User: The target is Immunity protein 53 from Mycobacteriales: MSDDTEVLSTDARLRGHVFYVDGDWFFDVDWVRPDGTRDTDINSYEYGLIDPGPDPRLSGMRIVERIISEFDEKYRDLPYGSPRP

The starting nanobody, numbered sequentially along its chain, is: QVQLQESGGGLVQPGGSLRLSCAASGRTFKKRLDSWFRQAPGKEREFVAVAYSGNDRTFYADSVQGRFTVSRDDAKNTVYLQMNSLKPEDTAVYYCAILVEESPGSYSRYWGQGTQVTVSS

In silico complex, binder last:
């Protein structure tokens, strides 16, 4: 159930998810602590509002997947807690 | 526990400029997303711009890209919308909103009361 909205980087240091609040959809890509929990004490790697459309949850998942794929491909050496380049 | 107050609306000629302000009072938040929406008479609310805390990223609706700029003054707990090259189709009530993560996995959204912008000769 929760797995439908979560995506992890290959090294498990980033976790993305999509969520709905008060009429709009949002995405959040967070750094993950060694214990496997999202680190909410630091800024997200990336987060934002998802544009309205026919399937905003799917659109958000596409965004998260792209961001994490980019991280895996280009940015695996970033220090923990870095903002998205 | 959080209140938003928009200001800076008014009447302006086409091609003119206005700067909207949205002052937040109450609790301060380390991580938040600040956005502007607008609603013209007889139309649905539409997204205008968003600013992200922690990163210098911004995002704009296609209809305002290149003309509007969103910015933040963290010391004043205020977000701004600089509107340049205004057109009659920009006429609307403008609302600010913030999204905050109150605690892990718990999100809240707060809205302002709105400020009228009218672009007319």
């Amino acid at each position: 159930m929760s797995d439908d909205t979560e995506v992890l980087s290959t090294d498990a240091r980033l976790r993305g998810h999509v969520f709905y609040v008060d009429g709009d959809w949002f995405f959040d890509v967070d750094w993950v602590r060694p214990d496997g929990t999202r680190d909410t004490d630091i800024n997200s790697y990336e987060y934002g509002l998802i544009d309205p459309g026919p399937d905003p949850r799917l659109s958000g998942m596409r965004i998260v997947e792209r961001i994490i794929s980019e991280f895996d491909e280009k940015y695996r050496d970033l220090p923990y807690g870095s903002p998205r380049p | 526990q959080v209140q938003l107050q928009e200001s800076g609306g008014g009447l302006v000629q086409p091609g003119g400029s206005l700067r909207l302000s949205c002052a937040a009072s109450g609790r301060t938040f380390k991580k938040r997303l600040d956005s502007w929406f607008r609603q013209a008479p007889g139309k649905e609310r539409e997204f205008v711009a968003v600013a992200y805390s922690g990163n210098d990223r911004t995002f704009y609706a296609d209809s305002v890209q290149g003309r509007f700029t969103v910015s933040r003054d963290d010391a004043k707990n205020t977000v701004y919308l600089q509107m340049n090259s205004l057109k009659p189709e920009d006429t609307a009530v403008y609302y600010c909103a913030i999204l905050v993560e109150e605690s892990p996995g718990s999100y809240s959204r707060y809205w302002g009361q709105g400020t009228q912008v009218t672009v007319s000769s």

Expert: All structures and binding effects here are model predictions, so experiments might show something different.

User: What does Arg32→Pro/Asn55→Thr do to the binder?

Expert: It ranks about the same, so the starting design remains the running best. In CDR1, Pro32 keeps the backbone hydrogen bond that arginine makes to target Tyr47. In CDR2, Asn55 only grazes the target, and threonine finds no lasting contact. Elsewhere, binder Lys31 gains a hydrogen bond to target Tyr47 as binder Ser53 loses one, and binder Arg45 loses its salt bridge to target Asp24.

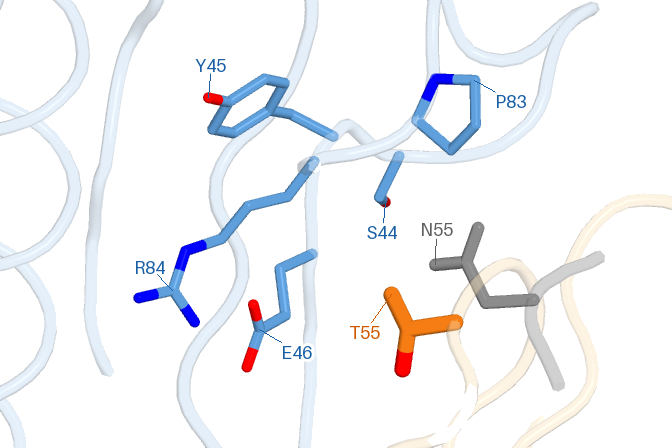
Asn55→Thr near target Tyr45, Glu46 and Pro83, with the old side chain gray, the new one orange and target residues blue. Each close-up shows one of several predicted models, with close polar atoms joined by dashes; only those that persist from model to model count as bonds in the text.

User: What about Leu33→Met in CDR1?

Expert: Predicted affinity holds level, and leucine stays. Leu33 rests against target Tyr47 and Gly48. The longer, more flexible methionine also reaches target Phe26 and Leu49, with no evident benefit.

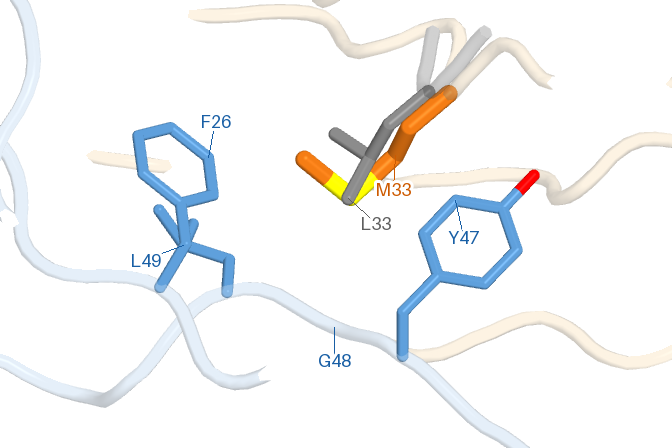
Leu33→Met with target Phe26, Tyr47, Gly48 and Leu49.

User: And Gly105→Pro/Tyr107→Asp in CDR3?

Expert: This mutant ranks worse and is dropped. Beforehand, Gly105 skims target Arg38, while Tyr107 lies against target Phe19 and Val21 and hydrogen-bonds to target Asp28. The mutant cannot be placed reliably, so its contacts are unknown. Swapping a ring for a negative charge near that aspartate could hurt, but so could stiffening the loop with proline.

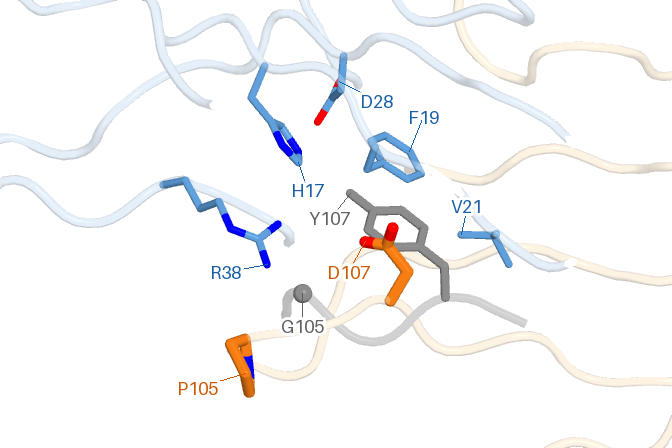
Gly105→Pro/Tyr107→Asp with target Phe19, Val21, Asp28 and Arg38.

User: How does Gly54→Leu in CDR2 fare?

Expert: The ranking hardly moves, so glycine stays. Gly54 just brushes target Asn43, whereas leucine settles against target Asn43, Ser44 and Tyr47. There seems to be room for a side chain but little reward for filling it.

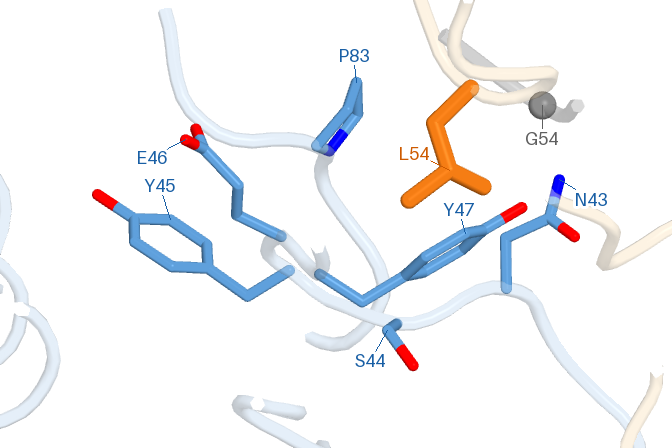
Gly54→Leu with target Asn43, Ser44 and Tyr47.

User: What happens with Ser53→Asn next door?

Expert: Predicted affinity rises, making this the running best. Ser53 hydrogen-bonds to target Tyr47, including through the backbone, while Asn53 packs against that residue instead. The larger amide may fit the tyrosine better, though the contacts alone do not explain the gain.

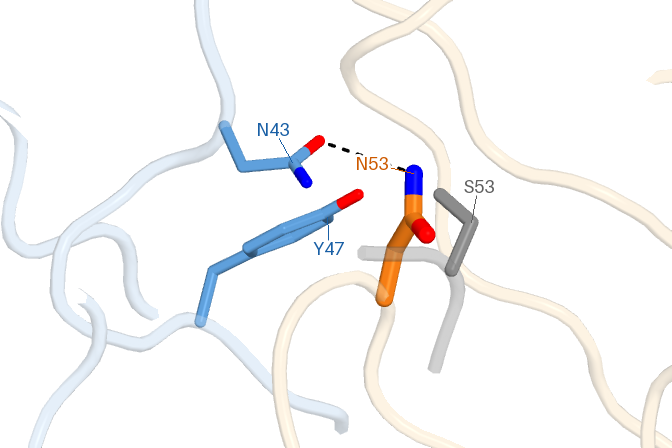
Ser53→Asn with target Asn43 and Tyr47.

User: What comes of Leu99→Ile/Tyr107→Trp in CDR3?

Expert: The pair ranks worse and is not kept. In the running best, Leu99 covers a hydrophobic patch on the target's strands, formed by Phe19, Val21 and Phe26. Binder Tyr107 leans on target His17 and Phe19 and hydrogen-bonds to target His17, Asp28 and Arg38. The mutant's pose is too uncertain to read. Isoleucine's different branching or tryptophan's bulk may spoil the fit, but neither can be singled out.

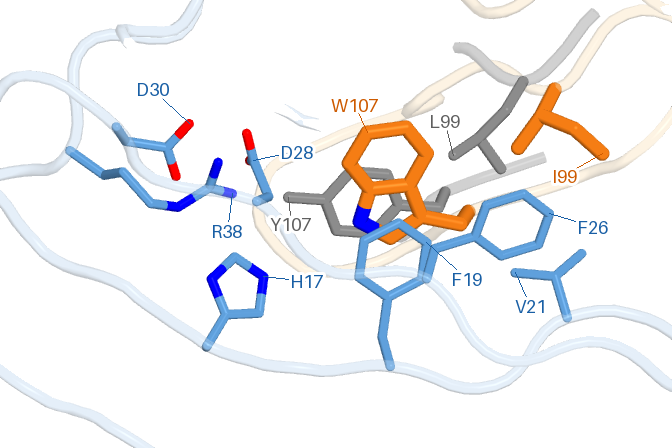
Leu99→Ile/Tyr107→Trp with target His17, Phe19, Val21, Phe26 and Asp28.

User: And Asn55→Ser in CDR2?

Expert: It ranks level with the running best, which stands. Asparagine grazes target Pro83 and Arg84, and serine grazes only the proline. Binder Tyr107 also loses its hydrogen bond to target Arg38, at no apparent cost.

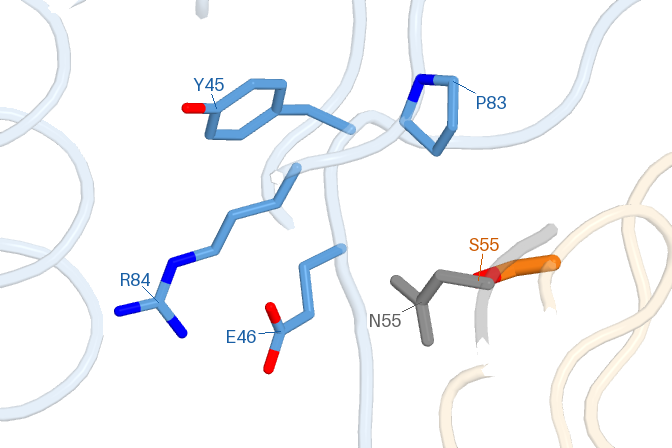
Asn55→Ser with target Pro83 and Arg84.

User: What does Tyr52→Thr/Phe59→Asn do in the same loop?

Expert: It ranks better, and both mutations are carried forward. Tyr52 lies against target Tyr47 and Gly48, while the smaller threonine meets only Tyr47. Binder Phe59 presses on target Asp51, which asparagine hardly reaches. Elsewhere, binder Lys30 gains a hydrogen bond to the backbone of target Asp41, binder Phe37 meets target Asp24, and binder Leu33 loses a backbone hydrogen bond to target Tyr47. Smaller polar residues may suit this edge, but this mutant cannot separate the two mutations.

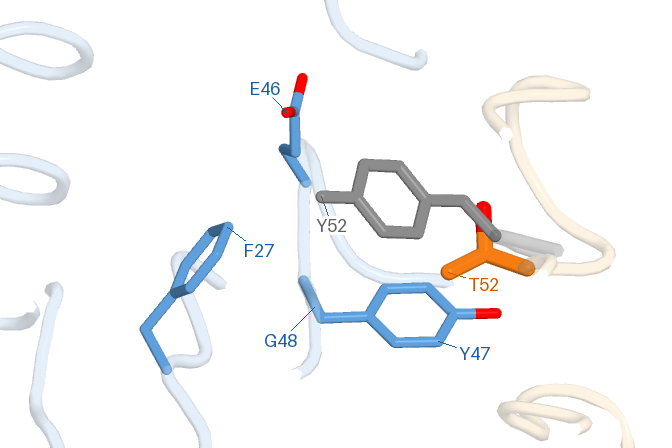
Tyr52→Thr with target Glu46, Tyr47 and Gly48.

User: What if Thr52→Tyr alone reverses one of them?

Expert: Predicted affinity falls, so threonine stays. Tyrosine keeps the contact with target Tyr47 and regains target Gly48, yet touching more does not help. Thr52 therefore appears to contribute in its own right, perhaps by letting the loop sit more comfortably.

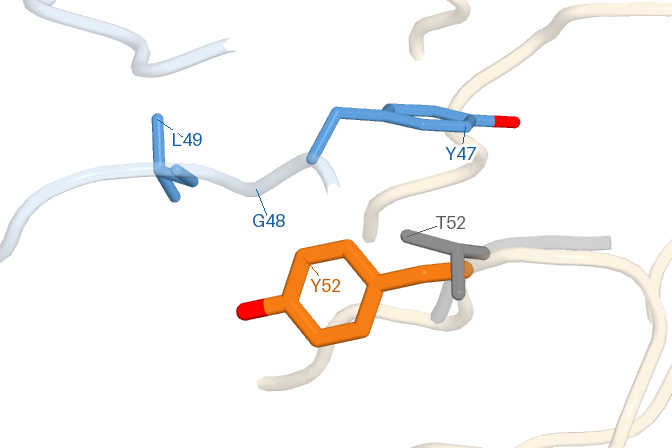
Thr52→Tyr with target Tyr47, Gly48 and Leu49.

User: How about Arg32→Met in CDR1?

Expert: That mutant ranks worse, and arginine is retained. Both residues make the backbone hydrogen bond to target Tyr47, and binder Tyr107 gains contact with target His17. The contacts leave the drop unexplained, and since proline is tolerated here in the earlier pair, lost charge alone is a poor explanation.

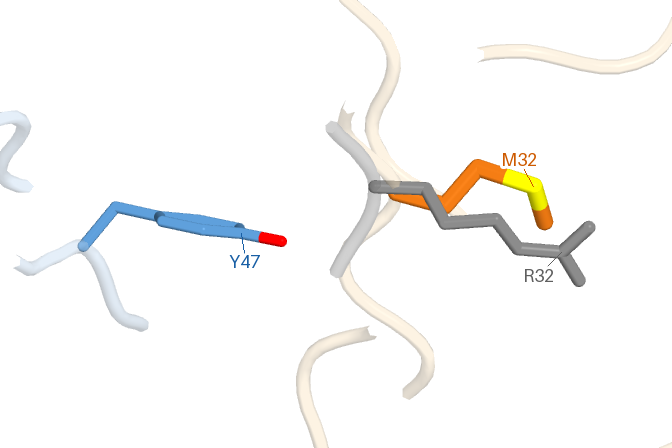
Arg32→Met with target Tyr47.

User: What is the effect of Arg109→His in CDR3?

Expert: Predicted affinity falls sharply, and the mutation is discarded. Arg109 forms a salt bridge with target Asp24, hydrogen-bonds to the backbone of target Asp22, and lies against both and target Phe26. Histidine touches target Val21, Asp22 and Phe26 but makes neither polar link, probably because it is shorter and mostly uncharged. The hydrogen bonds from binder Trp111 to target Asp22 and from binder Lys30 to target Asp41 also disappear.

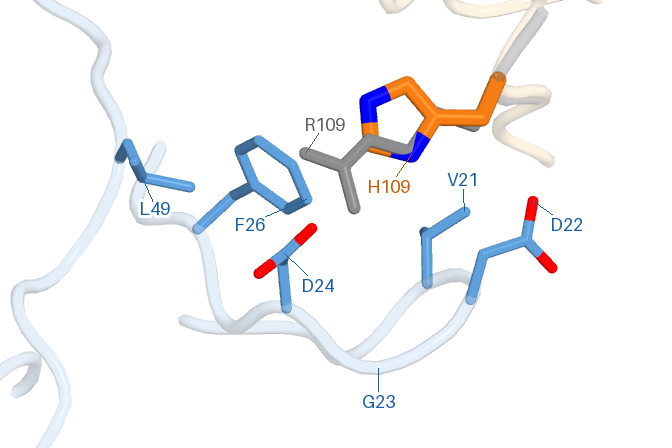
Arg109→His with target Val21, Asp22, Asp24 and Phe26.

User: And Gly105→Arg, also in CDR3?

Expert: This one ranks better and becomes the running best. Where glycine only skims target Arg38, arginine forms salt bridges with target Asp4 and Glu6 and rests against target Glu6 and His17. Its long, positive side chain reaches a new acidic patch, which likely explains the gain. Meanwhile, binder Lys30 trades its hydrogen bond to target Asp41 for packing, and binder Phe37 leaves target Asp24.

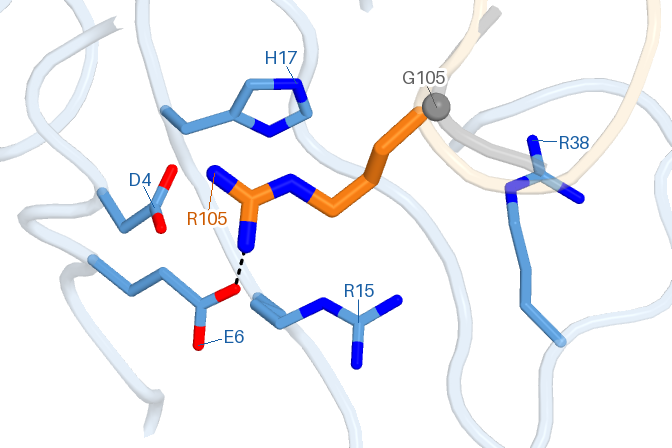
Gly105→Arg with target Asp4, Glu6, His17 and Arg38.

User: With Arg105 in place, how does Thr52→Tyr fare?

Expert: Again it ranks worse, and Thr52 remains. Tyrosine adds target Gly48 to the contact with target Tyr47, and binder Pro104 picks up target Arg38. The preference for threonine holds in both backgrounds despite tyrosine's extra contact.

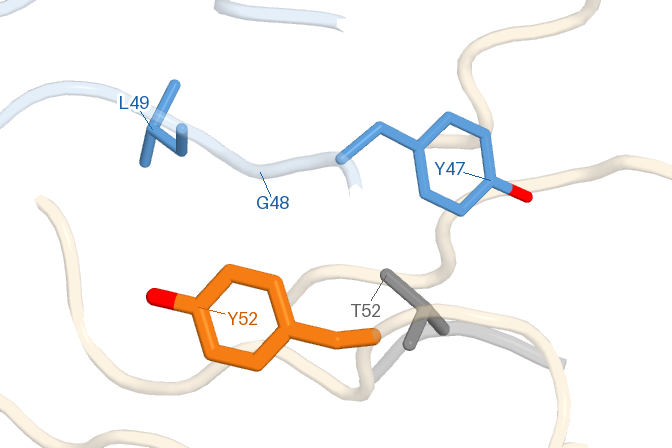
Thr52→Tyr beside target Tyr47, Gly48 and Leu49.

User: And Asn55→Ser on this background?

Expert: Predicted affinity is essentially unchanged, so asparagine stays. Asn55 brushes target Tyr45 and Pro83, while serine makes no consistent contact. This position seems peripheral.

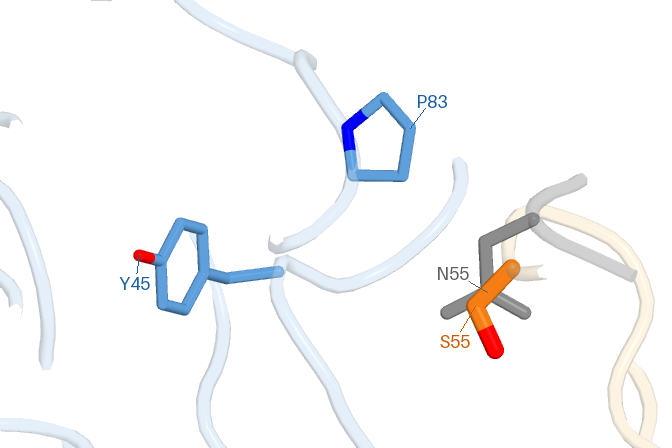
Asn55→Ser with target Tyr45 and Pro83.

User: What does the reversal Asn59→Phe do?

Expert: It ranks far worse, so Asn59 is kept. Asparagine only grazes target Asp51, and phenylalanine now has no stable target contact, so the contacts do not account for so large a drop. A hydrophobic ring may be poorly suited near that acidic residue, or it may disturb CDR2.

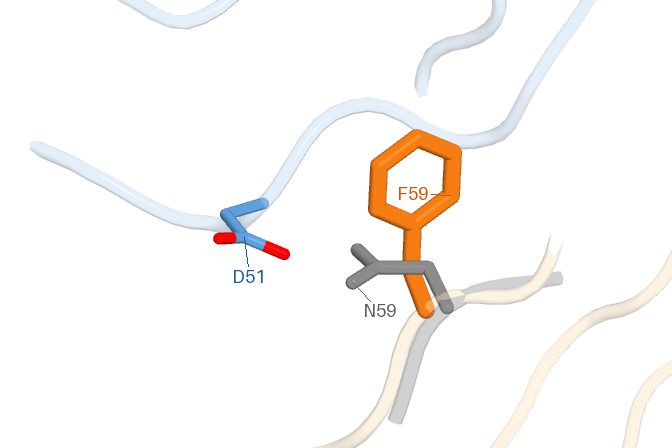
Asn59→Phe with target Asp51.

User: What about Tyr107→Arg in CDR3?

Expert: Predicted affinity falls, and tyrosine stays. Tyr107 hydrogen-bonds to target His17 and Asp28 and packs against both and target Phe19. Arginine keeps the bond to target His17, touches target Phe19 and Val21 and forms a salt bridge with target Asp28, but its positive charge sits near target Arg38. That repulsion and the loss of the ring may outweigh the salt bridge. Nearby, binder Pro104 gains a backbone hydrogen bond to target Arg38, and binder Glu101 leaves target Thr40.

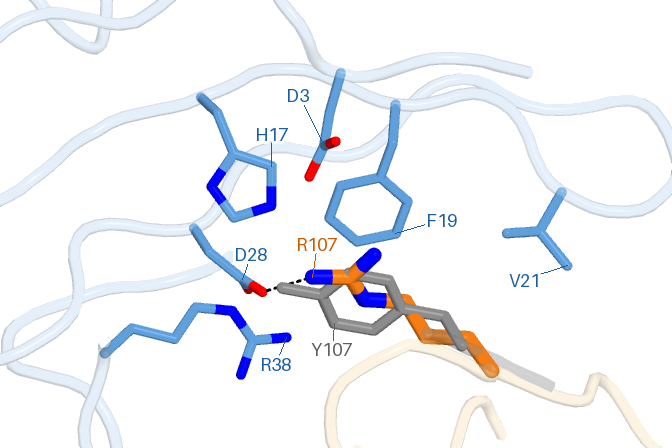
Tyr107→Arg with target His17, Phe19, Val21, Asp28 and Arg38.

User: How does Pro104→Lys in that loop turn out?

Expert: The mutant ranks worse and is set aside. Proline sits against target Thr40. Lysine gives up that contact and approaches target Arg33, another positive charge, although binder Tyr107 regains its hydrogen bond to target Arg38. Repulsion, lost packing or a looser loop could each contribute.

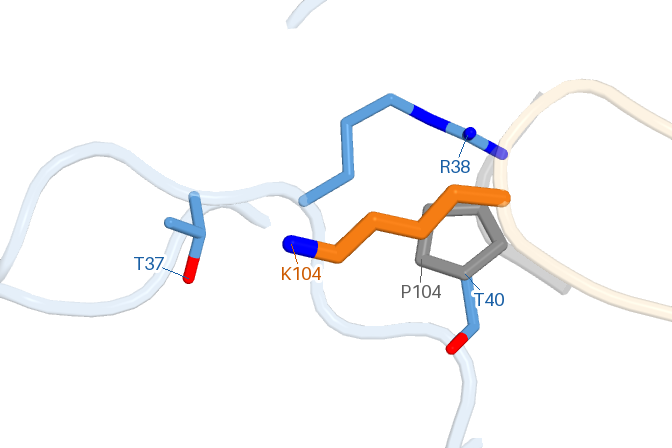
Pro104→Lys with target Thr37, Arg38 and Thr40.

User: And Gly54→Met in CDR2?

Expert: It ranks about the same, leaving the running best unchanged. Glycine brushes target Asn43 and Pro83, while methionine lies along target Tyr45, Glu46 and Tyr47. Among other shifts, binder Arg57 stops packing against target Glu46. As with leucine, added contact here brings no predicted gain.

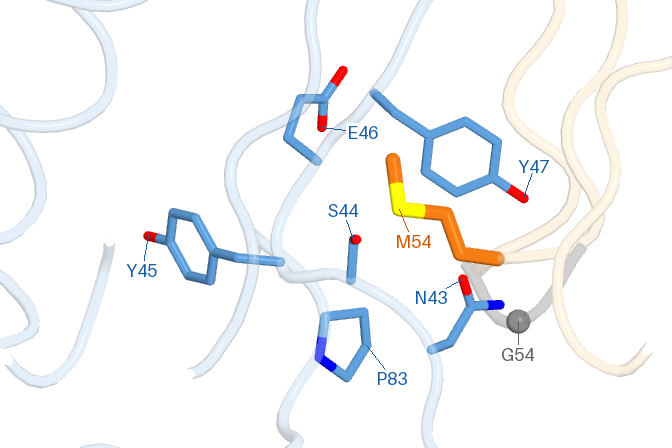
Gly54→Met with target Tyr45, Glu46 and Tyr47.

User: Which design is best overall?

Expert: The one carrying Tyr52→Thr/Ser53→Asn/Phe59→Asn/Gly105→Arg, which ranks far better than the start and has a confidently predicted interface.

Its sequence is: QVQLQESGGGLVQPGGSLRLSCAASGRTFKKRLDSWFRQAPGKEREFVAVATNGNDRTNYADSVQGRFTVSRDDAKNTVYLQMNSLKPEDTAVYYCAILVEESPRSYSRYWGQGTQVTVSS

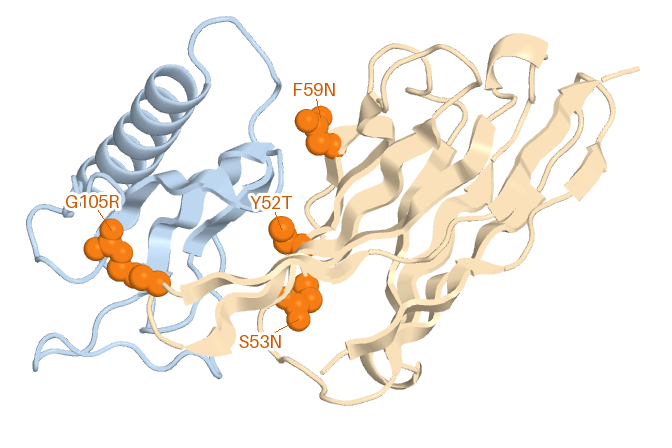
The final complex, with the target pale blue, the binder pale orange and the side chains that differ from the start as orange spheres.

User: What does this target want from a binder?

Expert: The predictions favor a CDR3 that covers the target's hydrophobic strand patch and places long, positive side chains at its acidic loops. Binder Leu99 covers target Phe19, Val21 and Phe26, and binder Tyr107 combines a ring with hydrogen bonds to target His17 and Asp28. Binder Arg109 engages target Asp22 and Asp24, while binder Arg105 reaches target Asp4 and Glu6.

Around the target's Glu46 to Leu49 strand, the modelled interface uses packing from binder Leu33 and Phe47, a backbone hydrogen bond from binder Arg32 and a salt bridge from binder Arg57. Binder Lys31 and Glu101 pair with target Asp28 and Arg38 respectively, though neither is varied here. In CDR2, the predictions favor modest polar residues, namely Thr52, Asn53 and Asn59, and are indifferent to the mutations tried at 54 and 55.

They disfavor restoring the aromatic rings at binder positions 52 and 59, histidine at 109, methionine at 32, and positive charges at 104 or 107, where target arginines lie close. Extra contact alone does not reliably raise predicted affinity, and a new charge appears to help only where the surrounding target charges complement it.